The target is a DUF6155 family protein from Bacillaceae.

Target sequence: MKLKVTDLKRQLKSYEQKELIDLIADLHKKNKDVQSYLSVRFLGEEAAKELFEQAKKNIANEFFPERGFGKLQLNIAKKAISDFKKFTEDGLRTTDLMLYYVEQGVKFTSIYGDINESFI

Starting minibinder sequence: DLEELKRRLKRLKKFWKKVFKAVRKALKKRGGSGDDVDELLEFAMDQLDEVMDNLEEYEEEEEEEEEDEEDED

The predicted pose of the binder on its target:
């Protein structure tokens, strides 16, 4: 059973400002996605840049982990891109991440597939 | 920046179709041992298509800004 947004809004209408602040702070403590979203909203470009670099690292690490042999974990790469878009709403950087994923995939297939590097 | 992304996209478009065709052909000859490679290539195709759409949209927005700046008589 899920609380609907309209029902949530109805419940929150009776809250005082302090209670709303405390609720948001509690959500921030409990959920890393909320932390990322609020960081971009209140810390701006610096937080967005940090999330961007982390997303690139997550994408690259799924193809070329610093430890162990590379595995194709498509769900993690998909999540890195979709989370960045969701937290920052930065279309240009999101597009950059999509290009980065393709570039890493080409690099991976040229190293681990039966593909002649001359195609690059 | 937008111009850098355009250059990266142009470079990828040269490689991407040949790489995809070569990998798909090799996998079909070998009996499909590369399911992970197929999923990677399919997602890459989707991302590349979306990049092309996004950059075209951003380019239109940039051209509109340039027209406004050049629109002085």
């Amino acid at each position: 059973m899920k609380l609907k947004v309209t029902d949530l809004k109805r419940q929150l209408k009776s809250y005082e400002q302090k209670e709303l602040i405390d609720l948001i702070a509690d959500l921030h403590k409990k959920n890393k996605d909320v932390q990322s979203y609020l960081s971009v909203r209140f810390l701006g470009e610096e937080a967005a840049k940090e999330l961007f670099e982390q997303a690139k690292k997550n994408i690259a690490n799924e193809f070329f982990p610093e430890r162990g042999f590379g595995k194709l974990q498509l769900n993690i790469a998909k999540k890195a891109i979709s989370d960045f878009k969701k937290f920052t709403e930065d279309g240009l950087r999101t597009t950059d991440l999509m290009l980065y994923y393709v570039e890493q995939g080409v690099k991976f297939t040229s190293i681990y597939g039966d593909i002649n590097e001359s195609f690059i | 920046d937008l111009e850098e992304l355009k250059r990266r996209l142009k470079r990828l478009k040269k490689f991407w179709k040949k790489v995809f065709k070569a990998v798909r052909k090799a996998l079909k000859k070998r009996g499909g041992s590369g399911d992970d490679v197929d999923e990677l290539l399919e997602f890459a195709m989707d991302q590349l298509d979306e990049v092309m759409d996004n950059l075209e949209e951003y380019e239109e927005e940039e051209e509109e800004e340039e027209e406004d700046e050049e629109d002085e008589d």

All structures and binding outcomes described here are computed predictions, not measurements.

## Design 1: position 37

Val37→Leu is expected to leave binding essentially unchanged. On the binder's second helix, valine only grazes target Leu72, and the longer leucine finds no stable partner. The starting design remains the parent sequence.

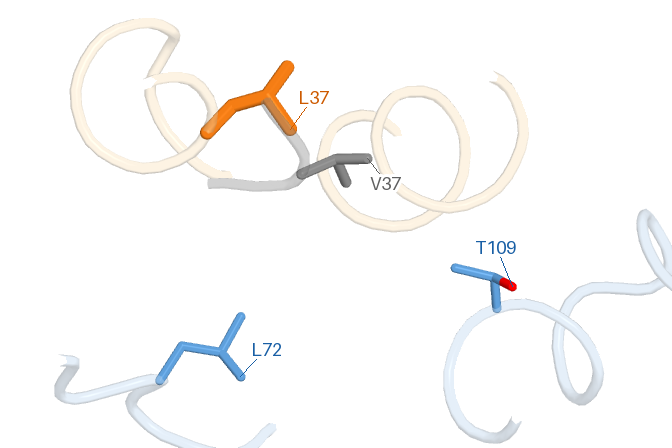
Val37→Leu beside target Leu72 and Thr109, with the old side chain gray, the new one orange and target residues blue. Here and below, any dashes link polar atoms that lie close in one sampled model; only those that persist from model to model count as bonds in the text.

## Design 2: position 51

With Val51→Ala, modelled binding rises. Alanine gives up valine's contact with target Thr95 but keeps Met98 and Leu99, while binder Glu39 gains a salt bridge to target Lys78. The smaller side chain may let the second helix settle more closely. This becomes the parent sequence.

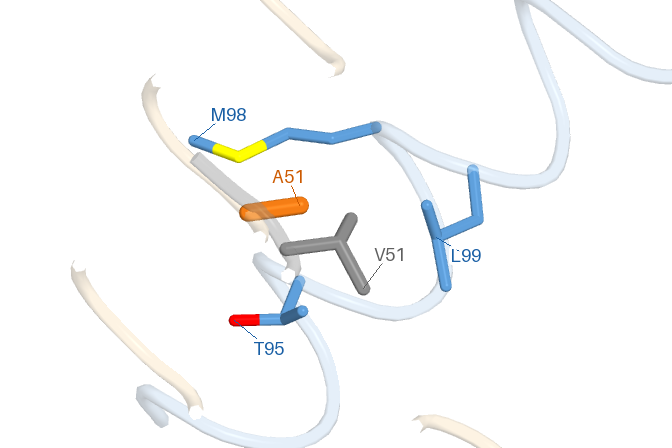
Val51→Ala with target Thr95, Met98 and Leu99.

## Design 3: positions 47 and 54

Predictions place Gln47→Met/Asn54→Met far below the parent sequence. Met47 adds target Tyr101 to an existing contact with Met98, and Met54 trades a hydrogen bond to target Thr95 for packing against Gly91, Thr94 and Met98. The binder also loses its Glu39 salt bridge and some contacts with target Phe108. Neither mutation can be blamed individually.

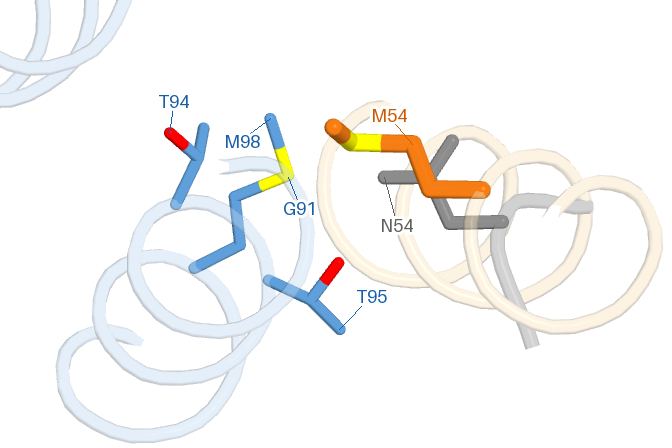
Asn54→Met with target Gly91, Thr94, Thr95 and Met98.

## Design 4: positions 9, 11 and 30

The predicted effect of Leu9→Met/Arg11→Tyr/Arg30→Trp on affinity is strongly detrimental. In the parent's first helix, Leu9 meets target Leu99, Arg11 meets target Phe119, and Arg30 hydrogen-bonds to the target backbone at Glu62 and Gly70. Tryptophan cannot reproduce arginine's hydrogen bonding, but the variant cannot be placed reliably, so the cause remains uncertain.

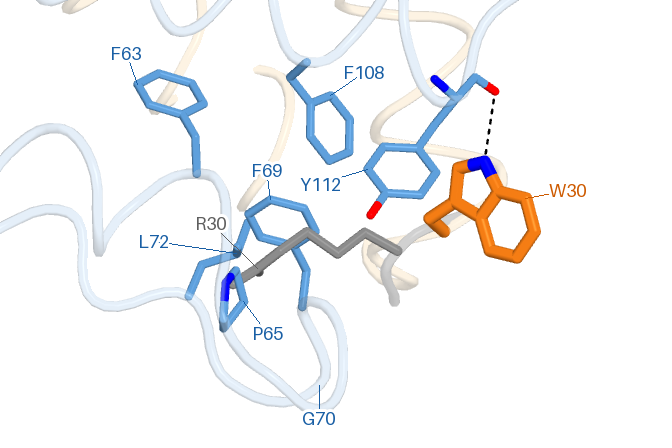
Arg30→Trp near target Phe69, Gly70 and Phe108.

## Design 5: positions 9, 44 and 58

In the model, Leu9→Trp/Ala44→Met/Tyr58→Leu performs better than the parent sequence. Trp9 keeps the contact with target Leu99, and Leu58 retains target Leu92 while releasing Gly91. Met44 reaches target Val102 as well as Tyr101, plausibly filling hydrophobic space that alanine leaves empty, although its contribution is not isolated. All three mutations are carried forward.

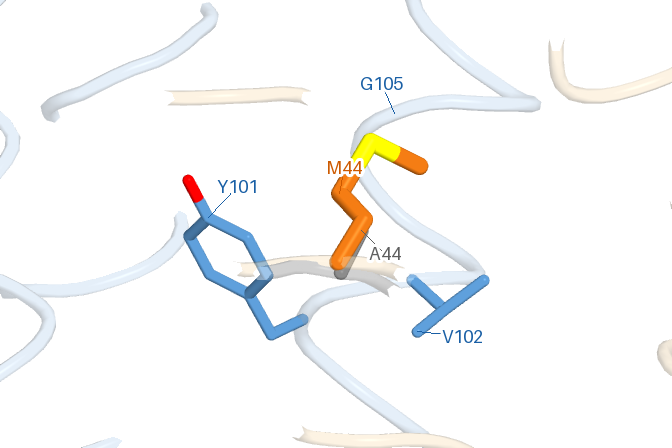
Ala44→Met with target Tyr101, Val102 and Gly105.

## Design 6: positions 15, 43 and 47

The Phe15→Glu/Phe43→Glu/Gln47→Met variant is predicted to bind better and becomes the parent sequence. The binder shifts, and position 15 moves from target Phe119 to Val106. Glu43 keeps target Leu74 and forms a salt bridge with Lys78. Met47 now spans target Lys78, Ile81, Met98, Tyr101 and Val102, inheriting much of the surface Phe43 covered. That handover may explain why methionine fits here, whereas in Design 3 it shared the site with phenylalanine.

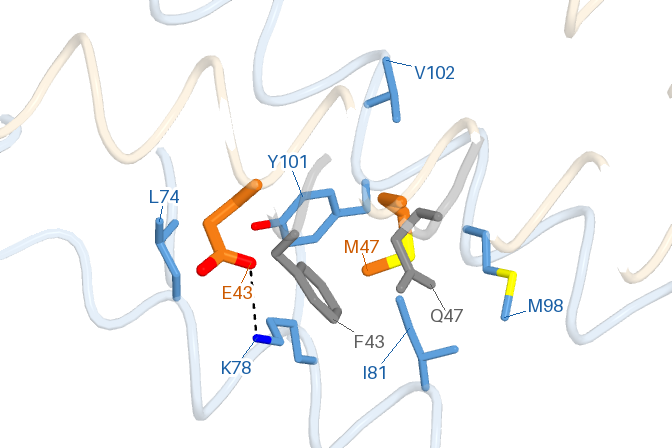
Gln47→Met and Phe43→Glu with target Leu74, Lys78, Ile81, Met98, Tyr101 and Val102.

## Design 7: positions 11, 37 and 51

Arg11→Met/Val37→Ser/Ala51→Asp is expected to weaken binding greatly, and no dependable arrangement of the complex emerges. Met11 cannot keep arginine's salt bridge to target Glu103, while position 37 has only a glancing contact with target Thr109 to lose. Asp51 would put a charge against hydrophobic target Met98, a plausible but unconfirmed penalty.

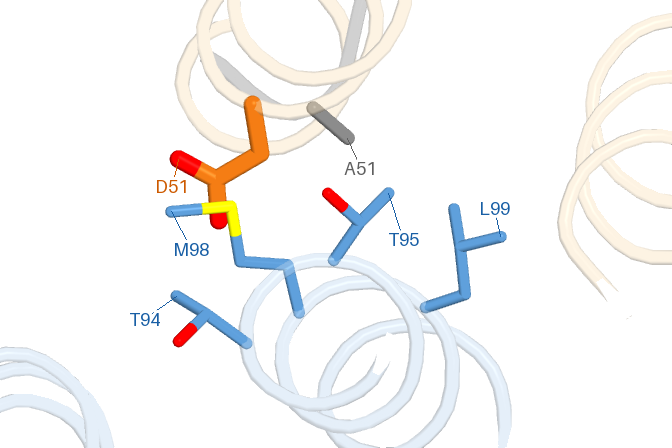
Ala51→Asp, laid onto the parent's pose, with target Thr94, Thr95, Met98 and Leu99.

## Design 8: positions 16 and 37

With Trp16→Thr/Val37→Leu, computed binding rises. Threonine rests against target Val106, which tryptophan only brushes, and binder Val19 and Phe20 gain contacts along the same target helix. Leu37 lightly touches target Thr109, Gly113 and Phe119. Its neutrality in Design 1 hints that removing tryptophan's bulk matters more, though the background differs. Both mutations enter the parent sequence, in which Asn54 no longer hydrogen-bonds to target Thr95.

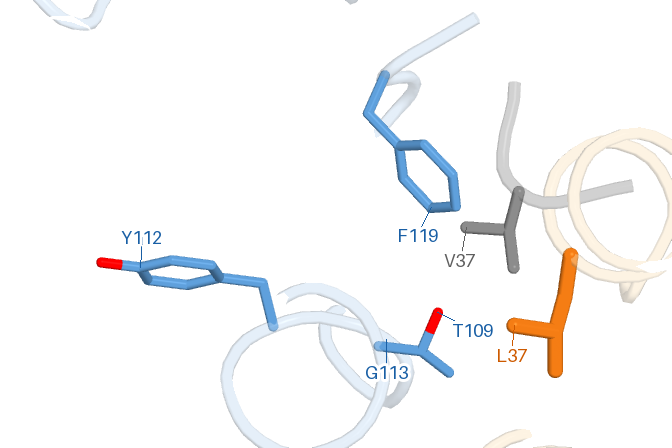
Val37→Leu with target Thr109, Tyr112, Gly113 and Phe119.

## Design 9: positions 8, 19 and 51

Modelling ranks Arg8→Ser/Val19→Thr/Ala51→Tyr far below the parent sequence. Serine forfeits arginine's salt bridges to target Asp96 and Glu103. Thr19 keeps target Val106 and Ser110 and adds Thr109. Tyr51 extends from target Met98 to Thr95 and Leu99, while binder Leu5 and Trp9 lose contacts nearby. Lost charge pairing and crowding could both contribute.

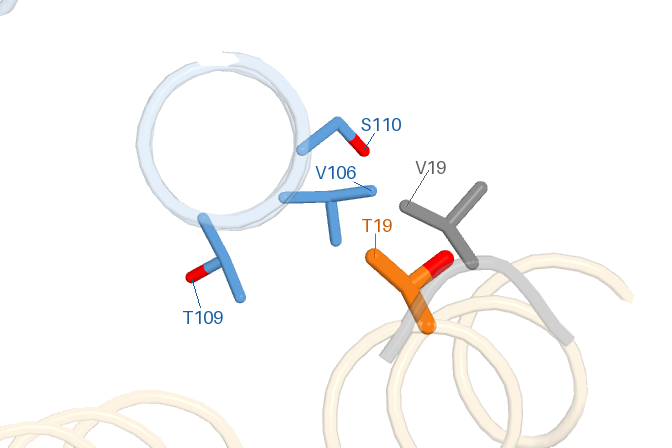
Val19→Thr with target Val106, Thr109 and Ser110.

## Design 10: position 43

Little effect on affinity is expected from Glu43→Arg. Arginine still lies against target Leu74, and although it cannot pair with target Lys78, binder Glu50 takes over that salt bridge. This compensation may be why the charge reversal is tolerated. The parent sequence keeps glutamate.

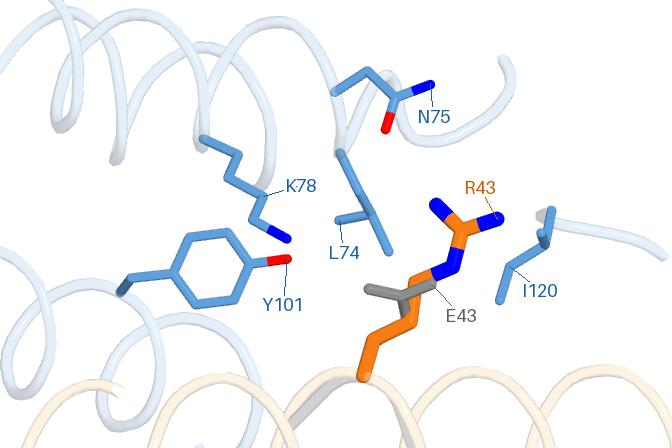
Glu43→Arg with target Leu74, Lys78 and Tyr101.

## Design 11: positions 27 and 50

The Leu27→Ile/Glu50→Ala variant performs on par with the parent sequence in the model and is not adopted. Ile27 withdraws from target loop residues Asp114 and Asn116 and only skims Gly113, while Ala50 still meets target Met98. Neither that loop contact nor the charge at position 50 appears essential.

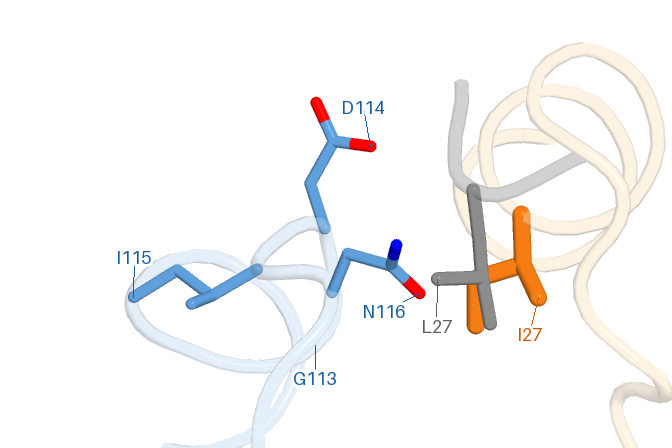
Leu27→Ile with target Gly113, Asp114 and Asn116.

## Design 12: positions 39 and 48

The Glu39→Asp/Leu48→Phe variant is dropped, with much weaker predicted binding. Position 39 stays marginal, grazing target Leu74 instead of Ile120. Phe48 meets target Val102 as leucine does, but binder Met44 loses target Tyr101 and Thr16 loses target Val106. The rigid ring may disturb the surrounding packing.

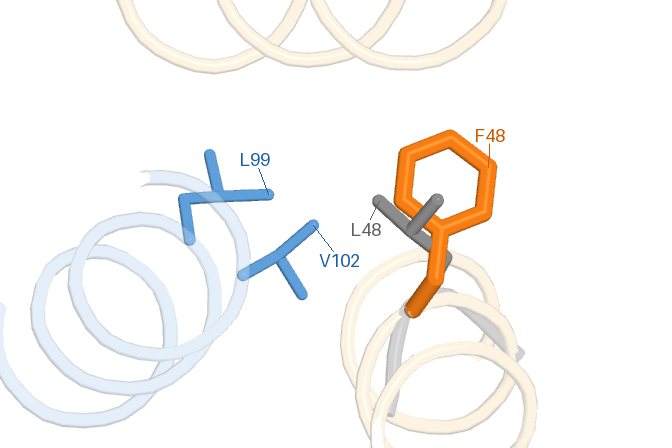
Leu48→Phe with target Leu99 and Val102.

## Design 13: positions 19, 37 and 58

Val19→Asn/Leu37→Asn/Leu58→Gln is expected to weaken binding. Asn19 replaces nonpolar packing with hydrogen bonds to target Thr109, Ser110 and the Val106 backbone. Asn37 just reaches target Tyr112, and Gln58 keeps target Gly91 and Leu92. The new bonds may not repay the cost of stripping water from polar side chains. The parent sequence stands.

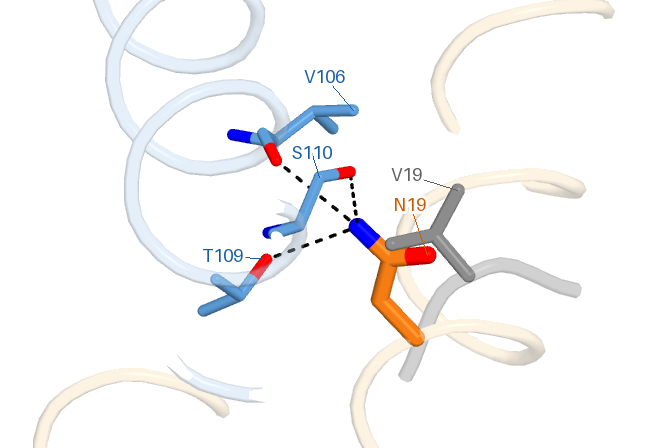
Val19→Asn with target Val106, Thr109 and Ser110.

## Design 14: positions 43, 51 and 55

With Glu43→Ile/Ala51→Trp/Leu55→Thr, modelled binding drops sharply. Ile43 exchanges the salt bridge for packing on target Lys78 and Tyr101, and Thr55 nearly loses leucine's contact with target Thr95. Trp51 adds target Thr95 and Leu99, yet binder Thr16 and Val19 both release target Val106. As with tyrosine, bulk at position 51 may pry the helices apart.

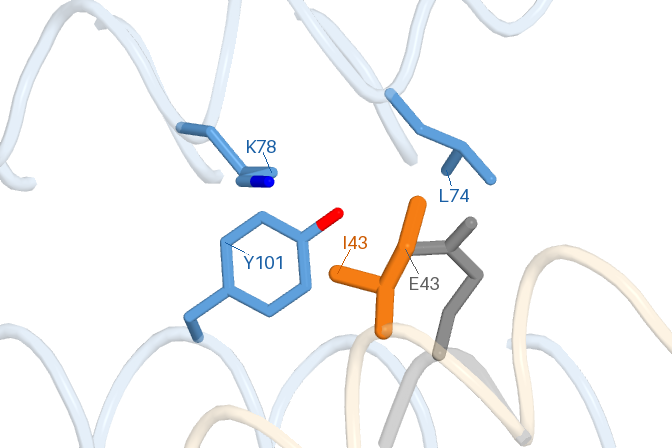
Glu43→Ile with target Leu74, Lys78 and Tyr101.

## Design 15: position 36

Predictions place Asp36→Ala level with the parent sequence, which is retained. Aspartate hydrogen-bonds to target Ser118 and the backbone of Phe119 and Ile120, whereas alanine only rests on Phe119. These bonds at the end of the target chain seem to add little, perhaps because water competes for them.

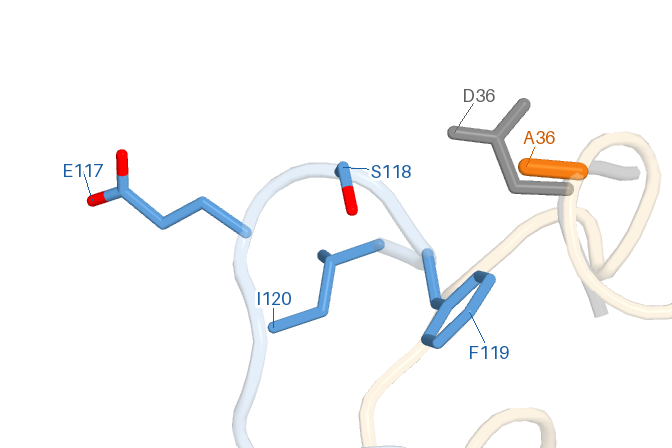
Asp36→Ala with target Ser118, Phe119 and Ile120.

## Design 16: position 54

No appreciable effect on affinity is expected from Asn54→Leu. Leucine adds target Gly91, Thr94 and Thr95 to asparagine's contact with Met98. The contacts do not explain why this broader coverage brings no benefit, and asparagine stays.

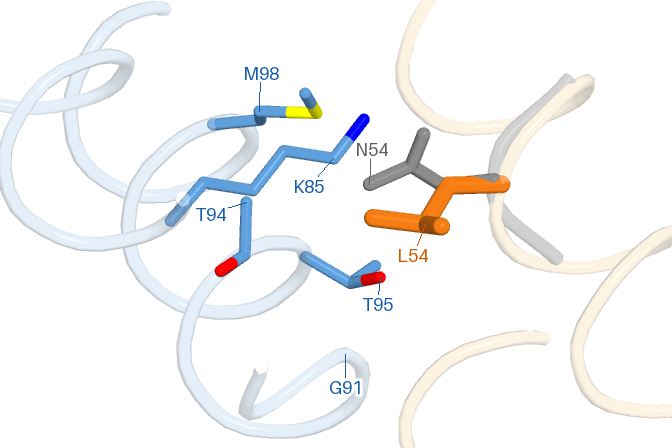
Asn54→Leu with target Gly91, Thr94, Thr95 and Met98.

## What the target favors

The best design overall is Design 8, which has a confidently modelled interface and is predicted to bind far better than the starting sequence.

Final sequence: DLEELKRRWKRLKKETKKVFKAVRKALKKRGGSGDDLDELLEEMMDMLDEAMDNLEELEEEEEEEEEDEEDED

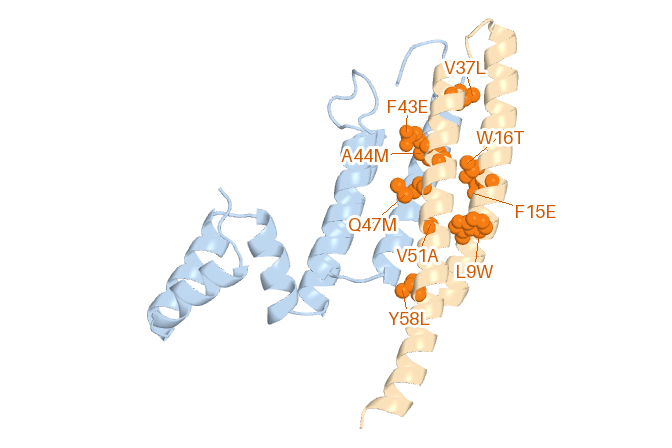
The final complex, with the target pale blue, the binder pale orange and side chains that differ from the start as orange spheres.

The predictions favor two binder helices covering the target's hydrophobic stripe from Leu92 to Val106. On the second helix, they favor flexible methionines at 44 and 47 against target Tyr101 and Val102, leucine at 48, and leucines at 55 and 58 near target Thr95 and Leu92. On the first, they favor hydrophobic residues at 9 and 12 over target Leu99, compact Thr16 and nonpolar Val19 at target Val106, and Arg8 paired with target Asp96 and Glu103. Most of these preferences are inferred from combined mutations.

The clearest preference is for a small residue at binder position 51, facing target Met98: alanine alone improves predicted binding, while every design with aspartate, tyrosine or tryptophan there fares far worse. Designs that remove Arg8, put an aromatic ring at 48 or make position 19 polar are also disfavored. Positions 27, 36, 43, 50 and 54 tolerate some change, and extra contacts alone do not ensure better predicted binding.